A tryptophan on a strand near the C-terminus, with arginines on the same face, marks this site on a lipocalin-like domain-containing protein from Roseateles. The binder is a nanobody (VHH), and both chains are numbered sequentially, with no antibody scheme.

Target sequence: MKTMTLLRRRLTLAGLLGMAGLASAQQPDSARPPVLVGHWRRTRIVLEEPVDDHLTLGADGRMTTWQVKATSRSTPQAGRWRVLEGQLMLQVPGEAEGGAPYFIHEGRLVFPNIPNRRQFWERMP

Starting nanobody: QVQLVESGGGLVQVGGSLRLSCVVSGSFFFFYNMGWYRQAPGKRREMVADIDTFGDITYAGSVKGRFTISRDNAKKTSYLQMNNVKPEDTGVYYCRLEFLADYWGQGTQVTVSS

In silico complex, binder last:
């Protein structure tokens, strides 16, 4: 009979709960940084006409995207999102998951390696 | 990551036809815009044809009525059908896919000979 049985009742349980809490906080592949959660908008000029791209990233990992031009609005496309190794990973139903490098600069969402880096995504209220 | 590979370029006689293909591989089968651009030597890269998420198609005035953009979603392929080609259609043709970022192919040379 080992005295460790007594230890696992109170002290070990409290310690394990503390350690378990820390271990539970180590879920790296499901990260949804709060800074990305929200509604993002980018305006592009296509043949001298403005087109607004809209992207919502939910805290629950859902995403929606749609476009607005003149008075027309596209049907929203739903999907999933997560961050993996500095990439914003998106998945549309029935398609493979894909990623793009990103960063936040002065509250704007930026995707590098494009000629039009000045087309930042702005957070919508 | 996303890769765009053009094919189908080459030599074509004035008034002839040529079909370019762009295969999209990797991720991102959804797009805001998908299109074809071209660049003649010493000139800026210019839009030739574009299709958006609304299904709206836009052509450069110089190719309207002669070129047709289309896609095959099952093959993840965009096509540019070039009919009644002219010498001014000579250049490198690039496939573009725009979503969160812009993705470009390496280009395929089209040369229109008299």
């Amino acid at each position: 009979m080992k005295t460790m049985t007594l230890l696992r009742r109170r002290l070990t349980l409290a310690g394990l709960l503390g350690m378990a809490g820390l271990a539970s906080a180590q879920q790296p592949d499901s990260a949804r940084p709060p800074v990305l959660v929200g509604h993002w908008r980018r305006t592009r000029i296509v043949l001298e006409e403005p087109v607004d791209d809209h992207l919502t990233l939910g805290a629950d990992g859902r995403m929606t995207t749609w476009q607005v031009k003149a008075t027309s609005r596209s049907t929203p496309q739903a999907g999933r999102w997560r961050v993996l190794e500095g990439q914003l990973m998106l998945q549309v139903p029935g398609e493979a998951e894909g990623g793009a490098p990103y960063f936040i600069h002065e509250g704007r969402l930026v995707f590098p390696n494009i000629p039009n880096r000045r087309q930042f995504w702005e957070r919508m209220p | 990551q996303v890769q765009l590979v053009e094919s189908g370029g080459g030599l074509v006689q004035v008034g002839g036809s040529l079909r370019l293909s762009c295969v999209v591989s990797g991720s991102f089968f959804f797009f805001y815009n998908m299109g074809w651009y071209r660049q003649a030597p010493g000139k800026r890269r210019e839009m030739v044809a574009d299709i958006d998420t609304f299904g709206d198609i836009t052509y450069a005035g110089s190719v309207k009525g002669r070129f047709t953009i289309s896609r095959d979603n099952a093959k993840k392929t965009s096509y540019l059908q070039m009919n009644n080609v002219k010498p001014e259609d000579t250049g490198v043709y690039y496939c573009r896919l725009e979503f969160l970022a812009d993705y470009w192919g390496q280009g395929t040379q089209v040369t229109v000979s008299s």

Every structure and outcome here is computed, not measured. Each variant is built on and compared with the template, meaning the best design so far, and mutations are always in the binder.

N33→T, in CDR1: predicted binding deteriorates versus the starting template. The asparagine hydrogen-bonds to target R44, while the shorter threonine hardly reaches it, a likely cost that new CDR3 contacts do not offset. N33 stays.

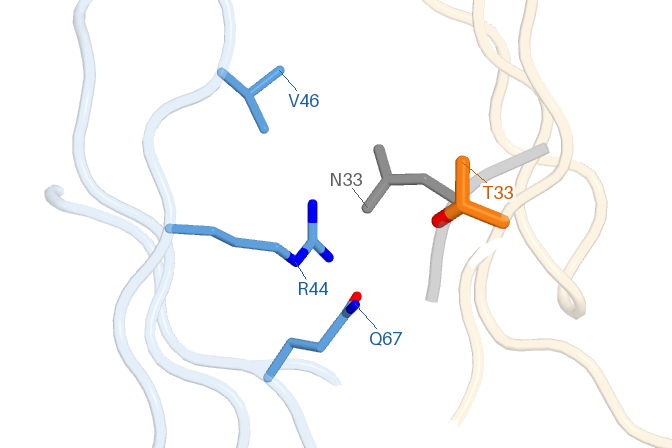
N33→T beside target R44, V46 and Q67, with the old side chain gray, the new one orange and target residues blue. These views use one predicted model apiece and draw its polar contacts as dashes; the discussion ignores those that don't recur across predictions.

Following F30→S, in CDR1, the target is expected to be bound better than by the template. The phenylalanine lies against target T65 and Q77, whereas serine hydrogen-bonds to target loop residue E95 through both backbone and side chain. The pose shifts, bringing binder F31 onto target L90 and binder F28 onto target V92, so the gain may come from reseating the whole loop. This variant becomes the template.

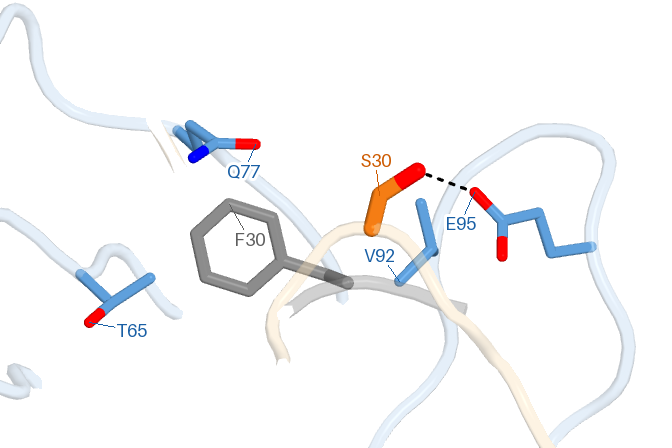
F30→S with target T65, Q77, V92 and E95.

Modeling suggests that, upon Y59→G in CDR2, the binder loses much of its affinity. Both residues only graze target L47, so direct contacts do not explain this. A flexible glycine may leave the nanobody's own structure less well supported. Y59 stays.

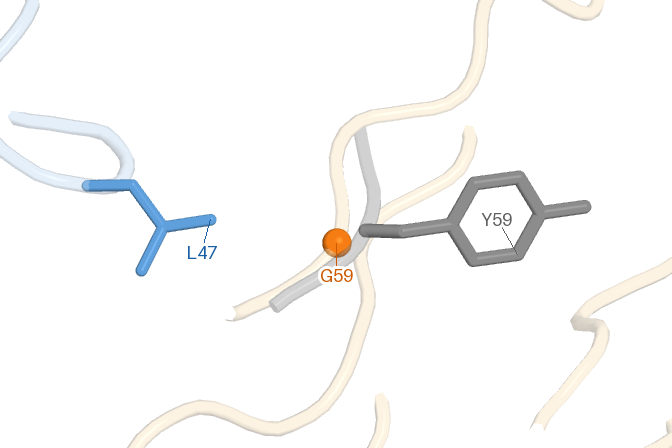
Y59→G near target L47.

For F54→T, in CDR2, the prediction is a loss of affinity. The ring rests on target Q67 and S74, and threonine keeps only S74, probably being too small to cover this stretch. The template is unchanged.

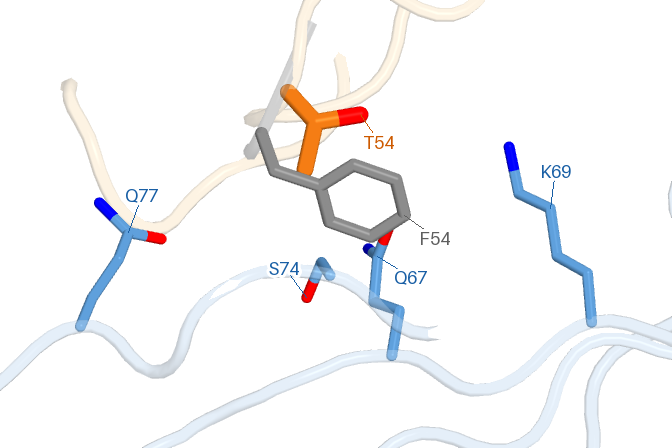
F54→T with target Q67, K69, S74 and Q77.

F31→M, in CDR1: modeled binding deteriorates sharply. The phenylalanine sits among target M63, T65, Q77, L90 and V92, a largely nonpolar patch. Methionine reaches all but L90, and its flexible chain may fill the space less firmly. F31 is retained.

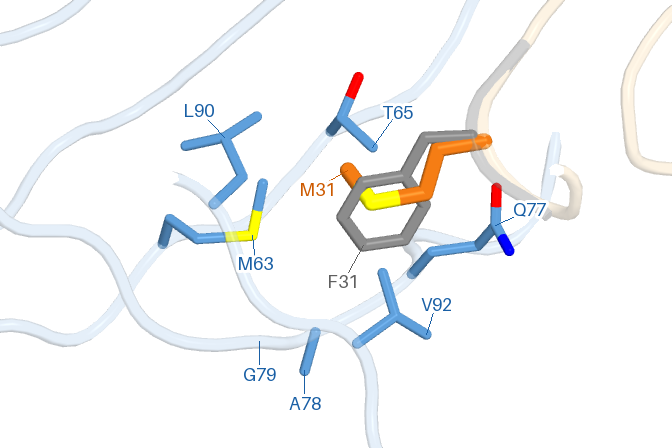
F31→M among target M63, T65, Q77, L90 and V92.

After F31→Y, the target is predicted to be bound far worse than by the template. Of the ring's partners only target Q77 remains, and the pose shifts. The added hydroxyl seems hard to accommodate in the patch, and the mutation is dropped.

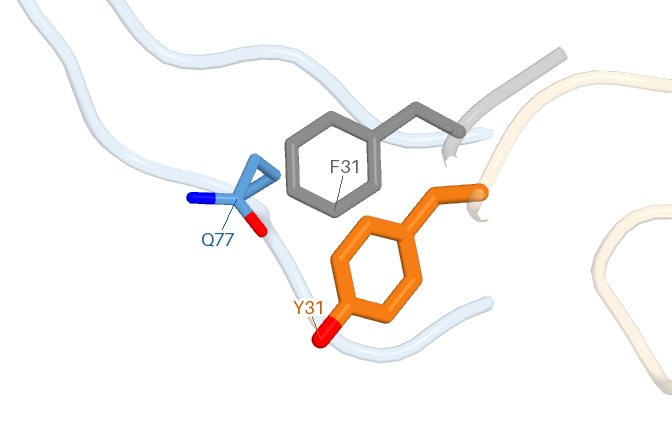
F31→Y beside target Q77, with the old binder laid onto the new pose.

With F31→H, modeling again suggests a large loss of affinity. Histidine touches only target V92. Together with the tyrosine, this suggests that a ring is a poor fit here once it carries polar atoms. The template stands.

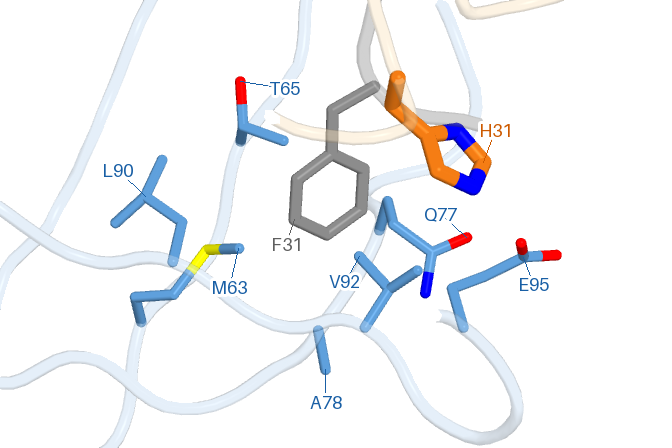
F31→H with target M63, T65, Q77, L90, V92 and E95.

F54→D carries a predicted loss of affinity. Aspartate contacts target S74 and T75 and hydrogen-bonds to the T75 backbone, but gives up Q67. As with threonine, a small polar group appears not to replace the ring's broad surface, so F54 stays.

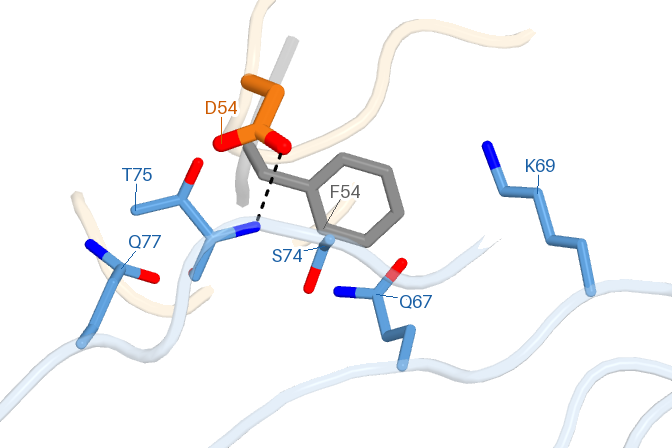
F54→D with target Q67, K69, S74, T75 and Q77.

D102→E, in CDR3: computed binding improves. Both residues pair backbone to backbone with target N113 and lean on target P115, but glutamate, one methylene longer, also forms a salt bridge with R118 in a target helix. That reach is the likely benefit. Binder F28 leaves target V92, as it does in several weaker variants, so that contact seems dispensable. This variant is the new template.

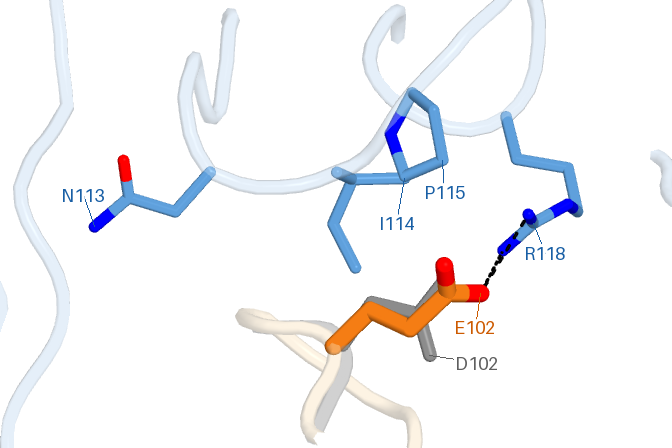
D102→E with target N113, I114, P115 and R118.

Following S27→N + F29→V + F31→L, all in CDR1, the target is expected to be bound about as well as by the template. N27 adds hydrogen bonds to target Q87 and the target G99 backbone, where serine made little contact. V29 trades target L90 for V92 and E95 while keeping G98, and L31 retains only target Q77. Gains and losses may cancel, but their shares cannot be separated. None is carried forward.

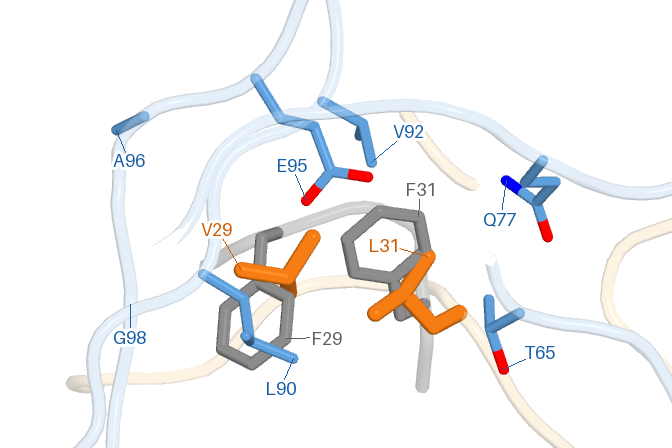
F31→L and F29→V with target T65, Q77, L90, V92, E95 and G98.

Upon F99→L, in CDR3, the modeled binder loses a great deal of affinity. Leucine keeps the backbone hydrogen bond to target R42 and the contact with target W121, but no longer reaches target L90. Binder L100 also comes off W121, suggesting that the larger ring holds this hydrophobic cluster together. F99 stays.

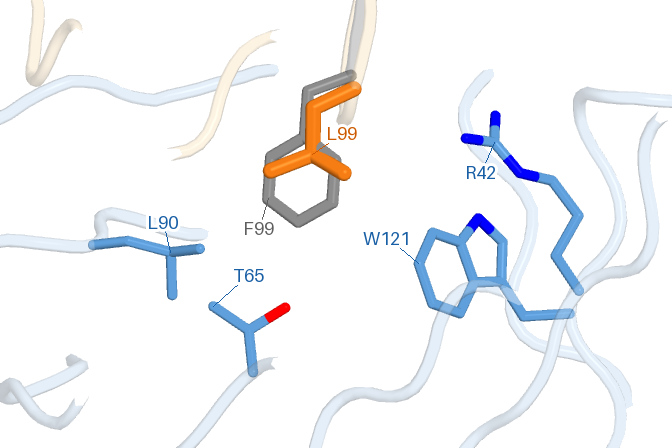
F99→L with target R42, T65, L90 and W121.

For T53→L, in CDR2, the prediction is essentially no change in affinity. Threonine only brushes target Q77 and leucine finds no steady partner, so the extra hydrophobic bulk has little to act on. Binder N33 loses its hydrogen bond to target Q67 at no evident cost. The template keeps T53.

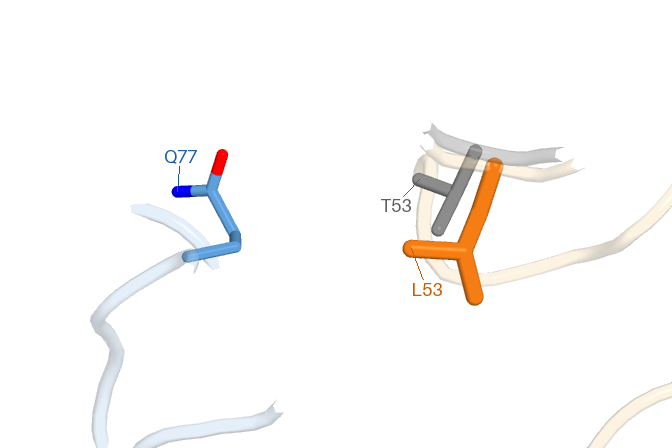
T53→L near target Q77.

E102→F: predicted binding deteriorates steeply. The backbone pairing with target N113 survives and the ring lies on target I114 and P115, but the salt bridge to R118 is gone. Charge evidently matters more here than added nonpolar surface, and E102 stays.

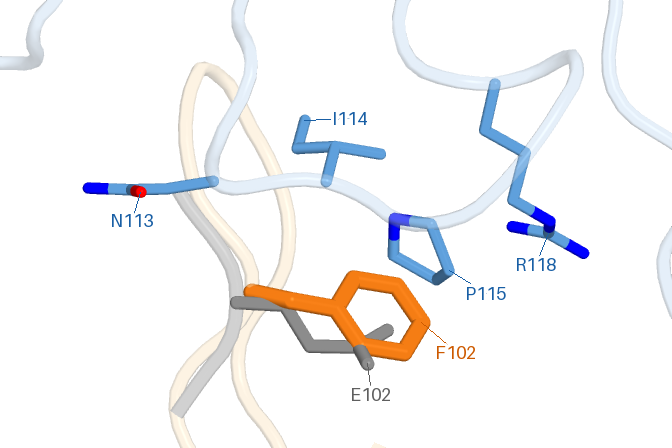
E102→F with target N113, I114, P115 and R118.

Following N33→T on the current template, the target is expected to be bound far worse. Asparagine now hydrogen-bonds to target Q67, and threonine scarcely meets either Q67 or R44. Since T53→L sheds the same bond harmlessly, threonine's branched shape may also be a problem. N33 is kept.

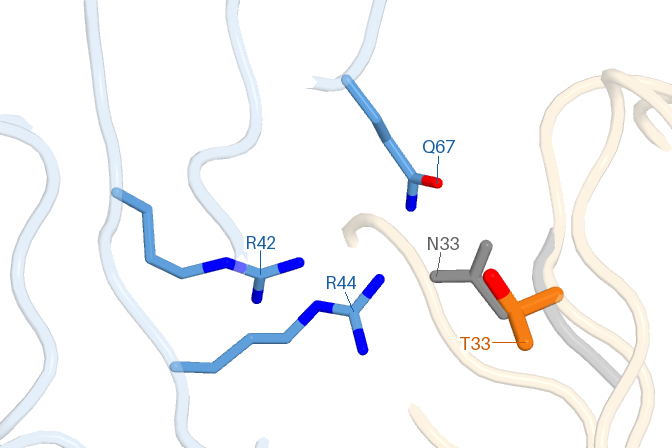
N33→T with target R42, R44 and Q67.

Modeling suggests that, upon D56→Y in CDR2, the binder roughly retains its affinity. A salt bridge with target K69 gives way to packing against target K69 and S74, so this loop seems to accept either kind of contact. The template does not change.

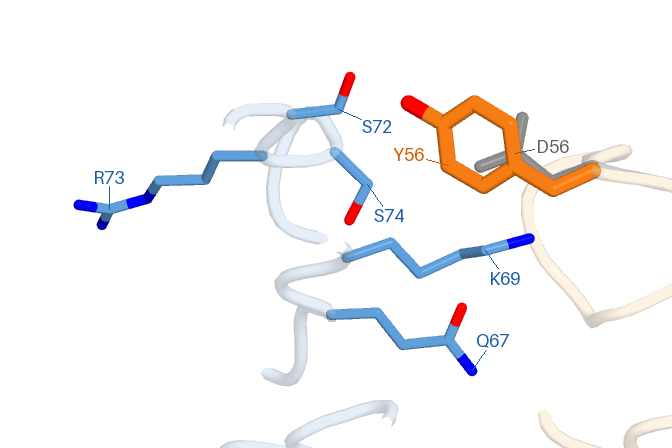
D56→Y with target Q67, K69, S72, R73 and S74.

For S27→D + F31→Y + E98→I, spanning CDR1 and CDR3, the prediction is a large loss of affinity. D27 has no steady partner. Y31 hydrogen-bonds to target Q77 and keeps V92, but leaves M63, T65 and L90. I98 lies against target R42 and R44, where glutamate formed salt bridges with R42 and R118, and binder R96 ends up near the like-charged target R44. Losing the acid is plausibly costly, but F31→Y alone was already strongly unfavorable on an earlier template, so the cause is unresolved. All are dropped.

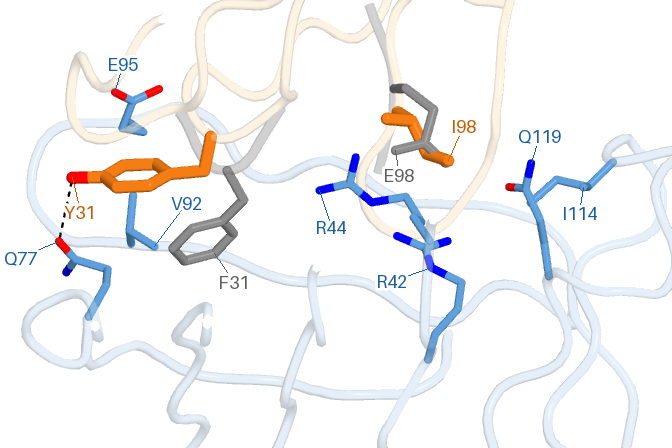
F31→Y and E98→I with target R42, R44, Q77, V92 and I114.

F28→L + F31→L + D52→E, in CDR1 and CDR2: predicted binding improves. Where F28 only skimmed target A96, L28 settles on target L90 and G98 and makes a backbone hydrogen bond to target E95. L31 keeps just target Q77 and V92, so L28 may be covering part of the vacated patch. E52 exchanges a salt bridge with target K69 for one with target R44 and hydrogen-bonds to target Q67, though it sits near the like-charged target D53. No mutation can be credited alone, and all three are carried forward.

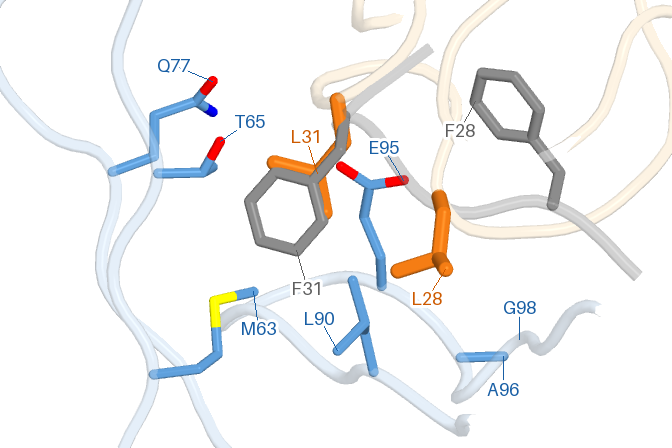
F31→L and F28→L with target M63, T65, Q77, L90, E95 and G98.

This variant is the best overall. It carries F28→L + F30→S + F31→L + D52→E + D102→E, and is predicted to bind far better than the start, with a confidently modeled interface.

Final nanobody: QVQLVESGGGLVQVGGSLRLSCVVSGSLFSLYNMGWYRQAPGKRREMVADIETFGDITYAGSVKGRFTISRDNAKKTSYLQMNNVKPEDTGVYYCRLEFLAEYWGQGTQVTVSS

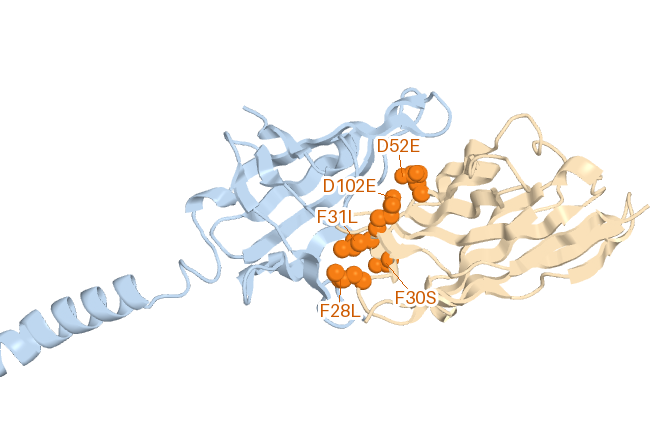
The final complex, with the target pale blue, the binder pale orange and side chains that differ from the start as orange spheres.

The predictions favor a binder that covers the target's hydrophobic patch at L90, F111 and W121 and meets the nearby arginines with acids. In CDR3, that means phenylalanine at 99 beside L100, and a glutamate at 102 long enough to reach target R118. Binder E98 and E52 pair with target R42 and R44 respectively, though neither position is tested alone. In CDR1, the models prefer serine at 30, bonding to target E95, and asparagine at 33. Position 31 does best with phenylalanine, or with leucine alongside other mutations such as F28→L. In CDR2 they favor the ring at 54 and tyrosine at 59, while 53 and 56 tolerate the changes tried.

The predictions argue against polar rings or methionine at binder position 31, threonine at 33, small polar residues at 54, glycine at 59, shrinking the ring at 99 to leucine, and trading the charge at 102 for an aromatic side chain.